# Designing a minibinder for the ribonuclease P protein component

The target is the ribonuclease P protein component from Actinomycetes.

Target sequence: MLPTRHRMTKSSEFRQTVKRGVRTTHADLVIHLRRGCPDSACEQVEGPKVGLIVGKSVGGAVVRHRVSRRLRHAAAELLPKLEPVDRMVIRALPSSSTALSASLRQQLRDGIDRSARRQEPAAERQR

Starting binder: SEEEYARAFARAVAAQLAEEDGEYEFEFDFLSYDPETRTVDVLIFYVDENGEVTEVDLYTITLPPQ

Modelled complex:
Amino acid sequence: MLPTRHRMTKSSEFRQTVKRGVRTTHADLVIHLRRGCPDSACEQVEGPKVGLIVGKSVGGAVVRHRVSRRLRHAAAELLPKLEPVDRMVIRALPSSSTALSASLRQQLRDGIDRSARRQEPAAERQR
Amino acid sequence: SEEEYARAFARAVAAQLAEEDGEYEFEFDFLSYDPETRTVDVLIFYVDENGEVTEVDLYTITLPPQ
């Protein structure tokens, strides 16, 4: 289960992650990952934060709660792949309600790996 | 401009949807506008009594016909 300290609870973090993060699209998920923040807002990080968007298109309340639990579990298993300054938002597509937990975890892992690769070289450009 | 109209319309629709859900407090944010489909994406944040986000929904709202 994803620890409370790693749960995203601020609307500003959701907004910035969705608008400015690297987006990867998968069969049942859309993942936004924002790695590294050079401004002063990142100086007070308590570790990575993960937020979920599991909207009504996924199903009724019972279905959404089950999908949310499965995604939080997957995120907890993948926390070692995240940096303290990482902010990740996982959006569940309607098909996520019928996806296997192993598939959701693999999609999440793939999204983290692809996003990290795309963000790494930018830090080496000096001006 | 059409985008400014689209944002205002989407904000009104999103507020109505959140109120129908009976939540204490909500915030929303404009995510994107697509002029070809005439759709607006908005995030709705449901917050608890401490102002912390408890649930997030994304709605795609189609503008009314011209």
């Amino acid at each position: 289960m994803l620890p409370t300290r790693h749960r995203m609870t601020k609307s500003s973090e959701f907004r910035q992650t969705v608008k400015r993060g690297v987006r990867t699209t998968h069969a049942d998920l859309v993942i936004h990952l924002r790695r590294g923040c050079p401004d002063s807002a990142c100086e007070q990080v308590e570790g990575p934060k993960v937020g979920l968007i599991v909207g009504k298109s996924v199903g009724g309340a019972v279905v959404r709660h089950r999908v949310s639990r499965r995604l939080r579990h997957a995120a907890a298993e993948l926390l070692p792949k995240l940096e303290p300054v990482d902010r990740m938002v996982i959006r569940a597509l309607p098909s996520s309600s019928t996806a296997l937990s192993a598939s959701l975890r693999q999609q999440l892992r793939d999204g983290i790996d692809r996003s990290a690769r795309r963000q790494e070289p930018a830090a080496e450009r000096q001006r | 401009s059409e985008e400014e109209y689209a944002r205002a319309f989407a904000r009104a629709v999103a507020a109505q949807l959140a109120e129908e859900d009976g939540e204490y407090e909500f915030e929303f944010d404009f995510l994107s506008y697509d002029p070809e489909t005439r759709t607006v994406d908005v995030l709705i944040f449901y917050v608890d009594e401490n102002g912390e986000v408890t649930e997030v929904d994304l709605y795609t709202i189609t503008l009314p016909p011209q």

All structures and binding outcomes here are computed predictions, untested by experiment.

## Step 1

How does the binder fare with p.Phe45Val, p.Val53Asn and p.Val56Arg?

Result: Predicted binding is greatly reduced, with no reliable pose. All three original residues touch target Phe14, so adding polarity and charge there probably spoils a hydrophobic patch. The starting design remains the template, the best design so far.

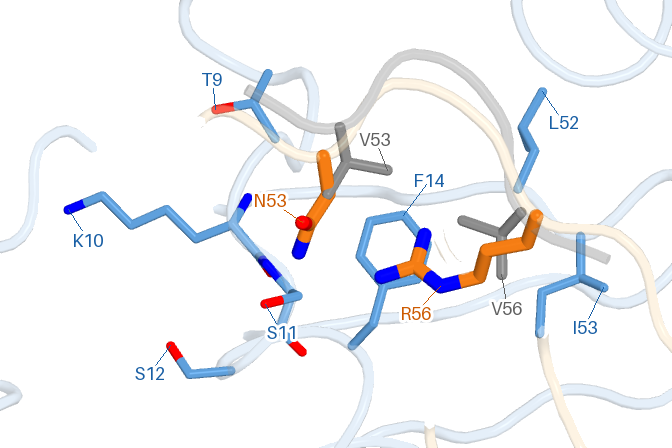
Binder changes p.Val56Arg and p.Val53Asn overlaid on the template's pose, with old side chains gray, new ones orange and target residues, including Thr9, Phe14 and Ile53, blue. Throughout, dashed lines are the polar contacts of just the one model drawn; the discussion ignores those that don't recur across predictions.

## Step 2

What follows from p.Phe45Asp, p.Glu52His and p.Val53Met?

Result: The variant ranks far worse and cannot be placed confidently. In the template, binder Glu52 and Val53 meet target Thr9, while binder Phe45 lies against target Ser11 and Phe14. A carboxylate beside that ring may be costly, though no change is isolated.

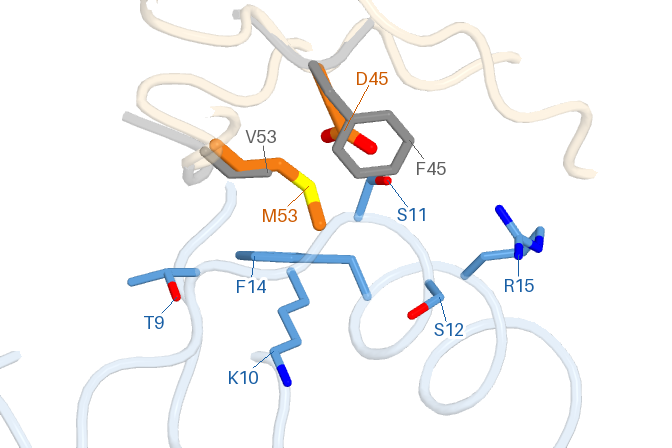
p.Val53Met and p.Phe45Asp overlaid on the template's pose, near target Thr9, Ser11 and Phe14.

## Step 3

What do p.Phe30Glu, p.Val53Ser and p.Asp57Tyr do?

Result: Computed binding goes down sharply, leaving the pose uncertain. Serine offers target Phe14 less nonpolar surface than valine, and tyrosine cannot reproduce binder Asp57's salt bridge to target Lys56. Either loss could matter.

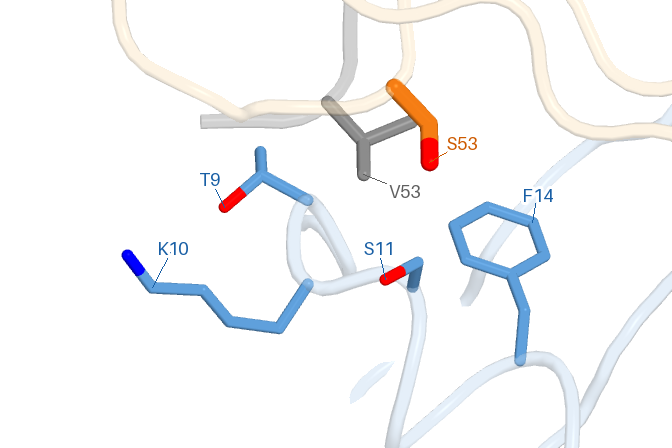
p.Val53Ser beside target Thr9, Lys10, Ser11 and Phe14.

## Step 4

How does p.Tyr59Arg, in the binder's third strand, compare?

Result: It ranks better and becomes the template. Tyrosine only grazes target Lys56, and arginine has no consistent target partner, so the contacts do not explain the gain.

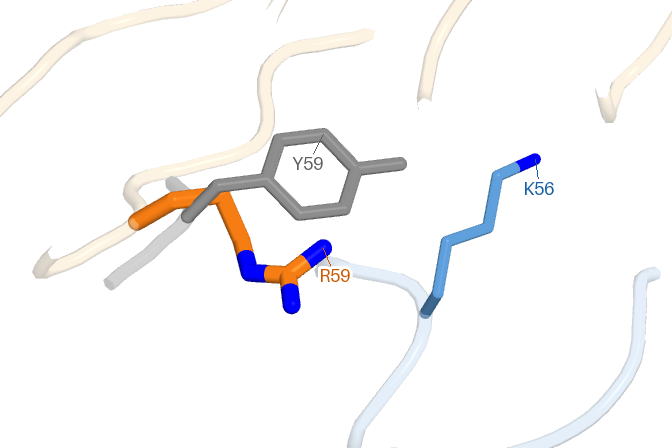
p.Tyr59Arg with target Lys56.

## Step 5

What happens with p.Phe45Ala, in the second strand?

Result: Predicted binding is essentially unchanged. Phenylalanine rests against target Ser11 and Phe14, whereas alanine merely brushes the serine, suggesting that the binder's ring is dispensable. The template keeps Phe45.

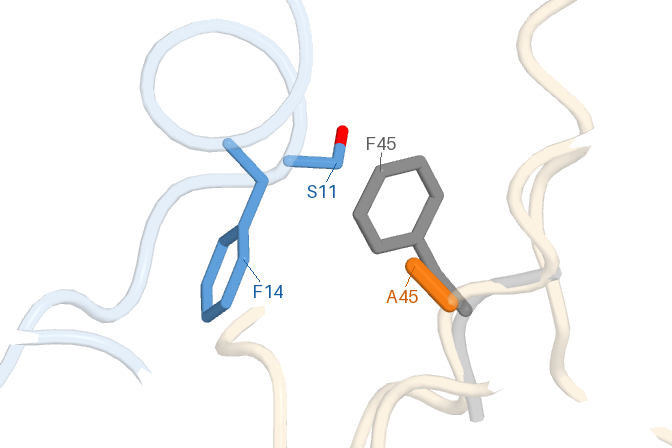
p.Phe45Ala beside target Ser11 and Phe14.

## Step 6

Where do p.Asp21Gln, p.Leu43Lys and p.Leu58Phe leave the design?

Result: It is predicted to bind far worse, without a dependable pose. Glutamine removes the charge pairing with target Lys56, lysine brings charge near target Phe14, Arg15 and Ile53, and phenylalanine adds bulk by target Arg91. Their effects cannot be separated here.

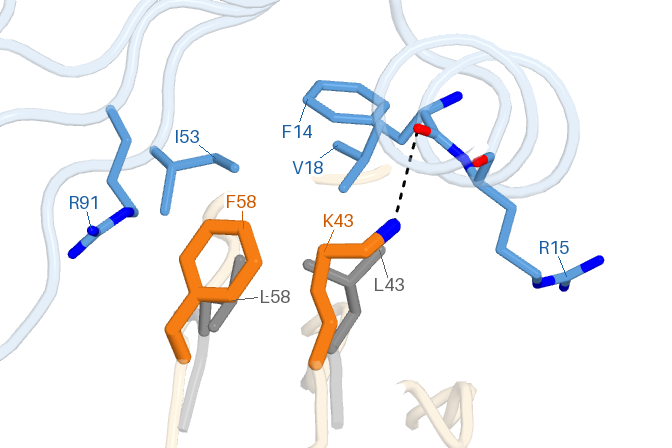
p.Leu43Lys and p.Leu58Phe with target Phe14, Arg15, Ile53 and Arg91.

## Step 7

What is the effect of p.Asp21Asn, p.Phe30Met and p.Asp57Glu?

Result: Computed binding goes down. At binder helix position 21, a salt bridge to target Lys56 becomes a hydrogen bond. Binder Glu57 loses aspartate's fit against target Gly55, and binder Glu52 leaves target Thr9. These losses plausibly add up; position 30 has no steady contact either way.

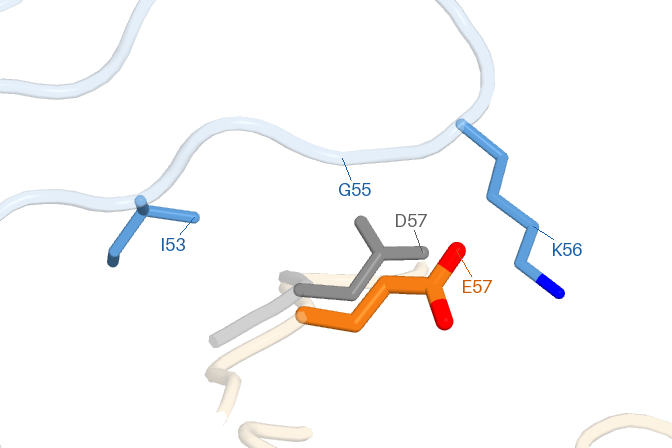
p.Asp57Glu near target Ile53, Gly55 and Lys56.

## Step 8

How do p.Asp29Glu, p.Leu43Tyr and p.Val53Leu perform together?

Result: The design ranks far worse, and its placement is unresolved. All three side chains grow, where the originals sit near target Phe14 or Arg15. Crowding is one possible cause.

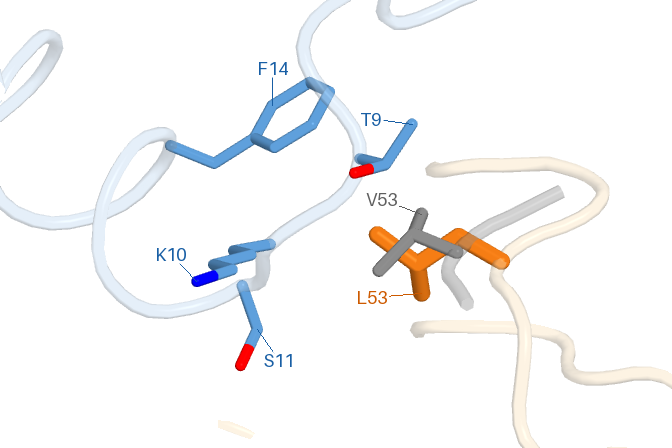
p.Val53Leu with target Thr9, Lys10, Ser11 and Phe14.

## Step 9

What comes of p.Phe26Tyr, p.Glu27Lys and p.Leu58Phe?

Result: Predicted binding is improved, and all three enter the template. Binder Phe58 lies against target Arg91, like the leucine before it, and a ring may suit arginine's flat, charged group better. Credit is uncertain, however: binder Tyr26 has no stable target contact, Lys27 gives up a hydrogen bond to target Ser11, and binder Glu52 loses target Thr9.

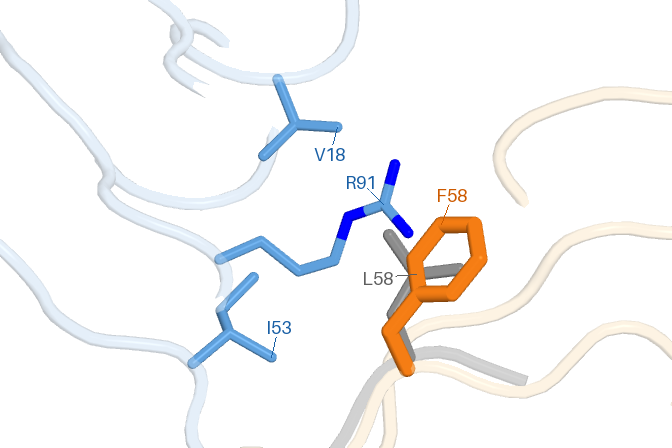
p.Leu58Phe with target Val18, Ile53 and Arg91.

## Step 10

How does the template respond to p.Phe45Leu, p.Tyr46Gln and p.Phe58Val?

Result: Computed binding goes down steeply. Binder Leu45 and Val58 add contacts with target Arg15 and Ile53, respectively, and binder Asp29 gains a salt bridge to target Lys19. However, target Lys56 loses its salt bridge with binder Asp21 and a light touch from position 46. Those losses, or removing the ring beside target Arg91, may outweigh the additions.

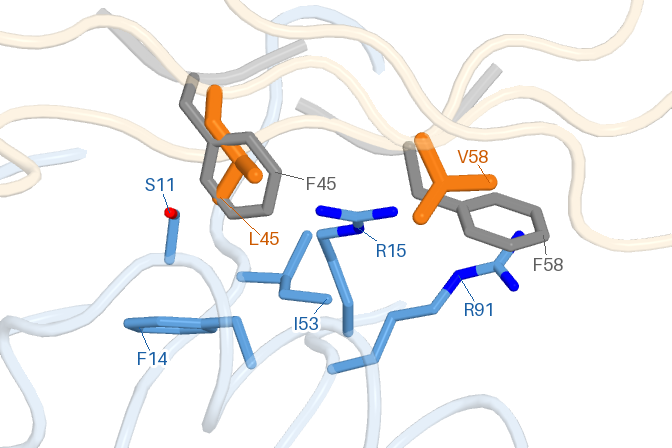
p.Phe45Leu and p.Phe58Val with target Phe14, Arg15, Ile53 and Arg91.

## Step 11

What happens with p.Asp29Glu, p.Phe45Ala and p.Thr54Ile?

Result: The variant is predicted to bind far better and becomes the template. On the binder's first strand, Glu29 keeps the salt bridge to target Arg15 and adds hydrogen bonds to target Ser11 and the Ser12 backbone. Binder Leu31, Leu43 and Glu52 gain packing against target Arg15, Ile53 and Thr9, respectively.

Binder Ala45 only skims target Ser11, and binder Ile54 makes no lasting contact. Glutamate's longer reach may exploit room left by alanine, but the gain belongs to the combination.

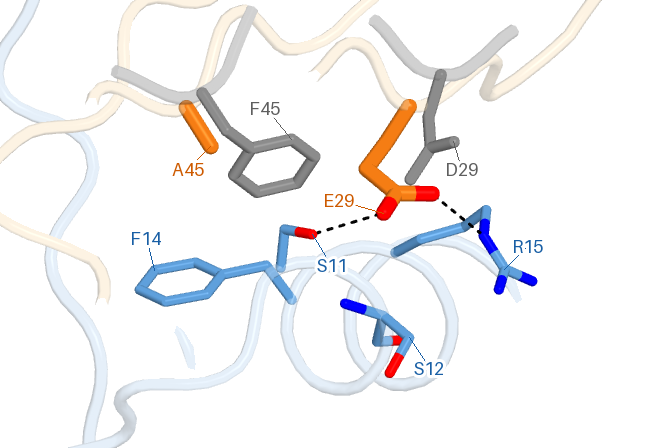
p.Asp29Glu and p.Phe45Ala with target Ser11, Ser12, Phe14 and Arg15.

## Step 12

What do p.Leu31Tyr, p.Asp57Ser and p.Phe58Asp do?

Result: Predicted binding is greatly reduced, and no trustworthy pose emerges. In the template, binder Leu31 meets target Arg15 and Val18, while binder Asp57 and Phe58 engage target Gly55, Lys56 and Arg91. Aspartate could in principle pair with arginine, but disturbed packing at both sites may dominate.

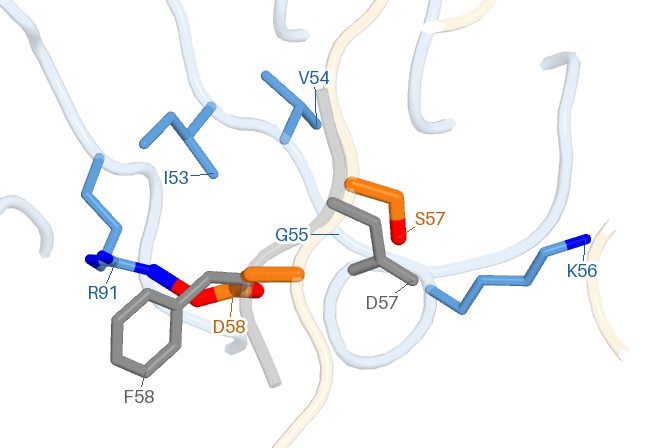
p.Asp57Ser and p.Phe58Asp near target Gly55, Lys56 and Arg91.

## Step 13

How does the binder loop change p.Glu52Asn compare?

Result: It ranks about the same, and the template keeps glutamate. Both side chains rest against target Thr9, so this contact seems not to need a charge.

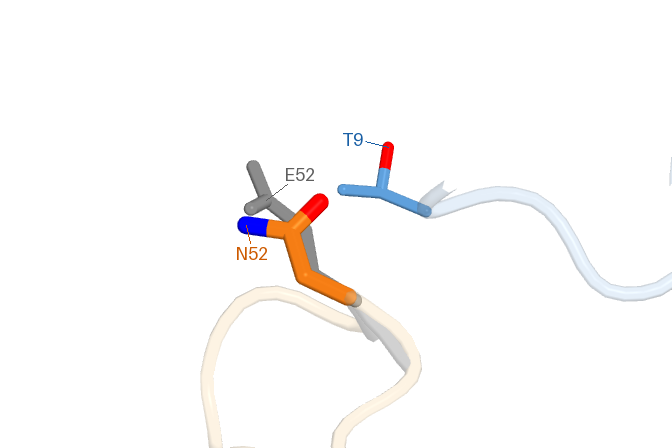
p.Glu52Asn beside target Thr9.

## Step 14

What follows from p.Glu29Gln, p.Leu43Tyr and p.Glu55Tyr?

Result: The design ranks far worse, and its pose shifts. Binder Tyr55 spreads over target Leu52, Val54, Arg64, His65 and Ser68, and binder Tyr43 hydrogen-bonds to the backbone of target Thr9. Yet the salt bridges from binder positions 29 and 55 disappear, as does binder Val53's backbone bond to that threonine. The new contacts apparently cannot replace the old.

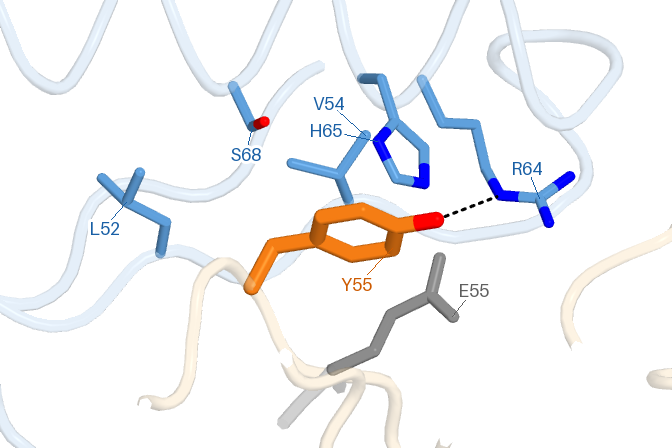
p.Glu55Tyr with target Leu52, Val54, Arg64, His65 and Ser68.

## Step 15

What is the effect of p.Val53Trp alone?

Result: Computed binding goes down sharply, with no convincing pose. This binder loop valine nestles among target Thr9, Lys10, Ser11 and Phe14, bonding backbone to backbone with the threonine. Tryptophan is probably too bulky for so close an approach.

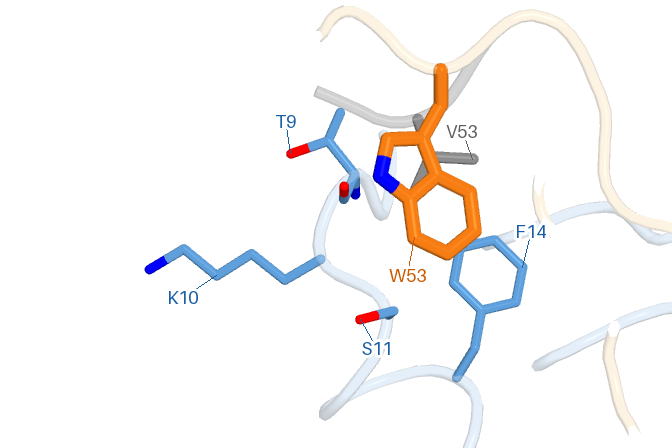
p.Val53Trp among target Thr9, Lys10, Ser11 and Phe14.

## Step 16

How do p.Glu29Gln, p.Leu31Arg and p.Glu52Gln fare?

Result: The binder is predicted to bind far worse, and its position is uncertain. Gln29 cannot form a salt bridge with target Arg15, and binder Arg31 puts positive charge where leucine touched that arginine and target Val18. Lost attraction and new repulsion are plausible causes.

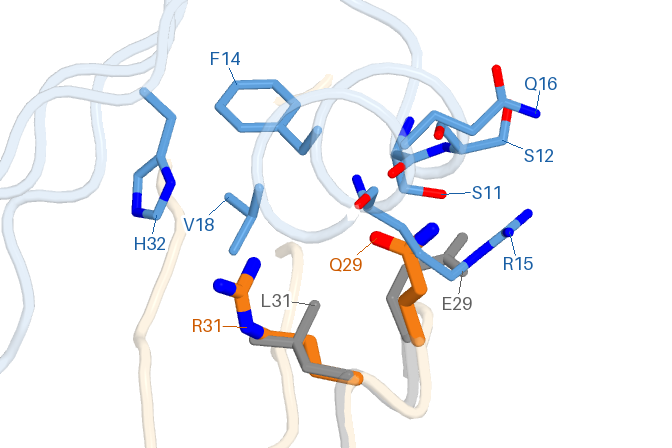
p.Glu29Gln and p.Leu31Arg overlaid on the template's pose, near target Ser11, Arg15 and Val18.

## Step 17

What comes of p.Val56Met, p.Asp57Val and p.Phe58Glu?

Result: Predicted binding is heavily reduced, without a reliable pose. This stretch of the binder's third strand normally meets target Phe14, Ile53, Gly55, Lys56 and Arg91. Lengthening its valine while removing a hydrogen-bonding side chain and a ring probably disrupts that fit.

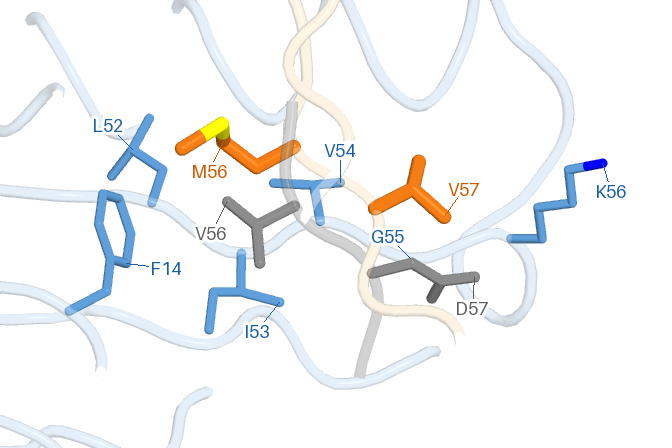
p.Val56Met and p.Asp57Val with target Phe14, Ile53, Gly55 and Lys56.

## Step 18

Where do p.Glu29Trp, p.Leu43Ile and p.Val53Tyr leave the design?

Result: It ranks far worse and has no well-defined placement. Tryptophan lacks the charge that pairs with target Arg15, and isoleucine reshapes a side chain facing target Phe14 and Ile53. Tyrosine may crowd the binder loop, as suspected in step 15.

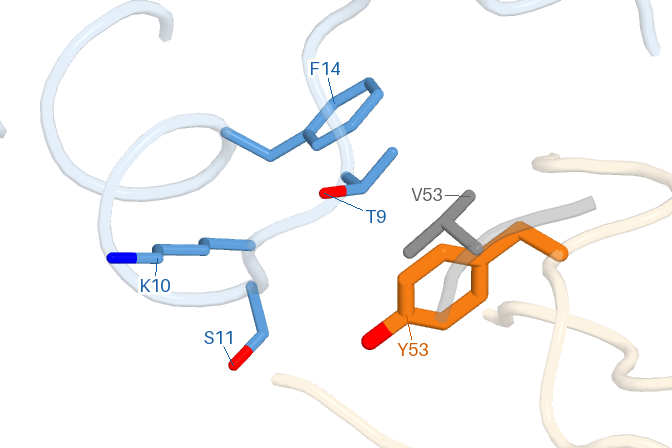
p.Val53Tyr beside target Thr9, Lys10, Ser11 and Phe14.

## Step 19

What happens with p.Leu31Tyr, p.Ala45His and p.Val56Lys?

Result: Computed binding goes down greatly, and the pose is unresolved. Lysine introduces charge where valine meets target Phe14 and Ile53, a likely mismatch. The added rings near target Val18 and Ser11 may also contribute.

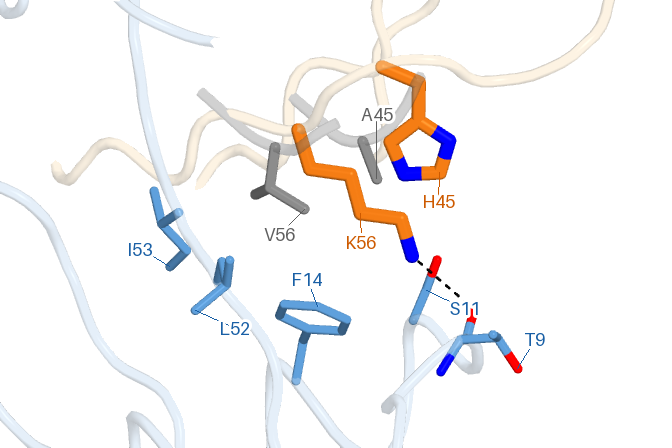
p.Val56Lys and p.Ala45His near target Ser11, Phe14 and Ile53.

## What this target wants

The best design is the template from step 11, predicted to bind far better than the start. It carries p.Phe26Tyr, p.Glu27Lys, p.Asp29Glu, p.Phe45Ala, p.Thr54Ile, p.Leu58Phe and p.Tyr59Arg.

Final binder: SEEEYARAFARAVAAQLAEEDGEYEYKFEFLSYDPETRTVDVLIAYVDENGEVIEVDFRTITLPPQ

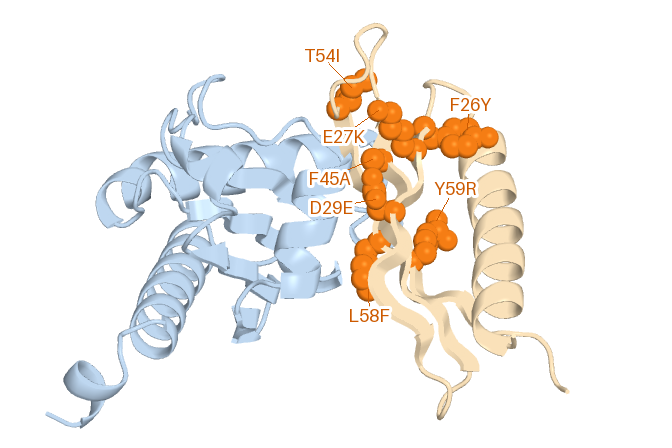
The final complex, with the target pale blue, the binder pale orange and side chains differing from the start as orange spheres.

The predictions favor a core of modest nonpolar side chains: binder Val53, Val56 and Leu43 around target Phe14, and binder Leu31 against target Arg15 and Val18. Binder Val53 also supplies the backbone hydrogen bond to target Thr9.

Around this core, they favor acidic binder residues facing basic ones: Asp21 and Asp57 at target Lys56, Glu29 at target Arg15, and Glu55 at target Arg64. Target Arg91 appears to suit an aromatic partner, binder Phe58. Binder position 45 tolerates alanine, and position 52 asparagine.

The predictions disfavor bulk at binder position 53 and, judging only from combined changes, charge within the core or loss of the surrounding salt bridges.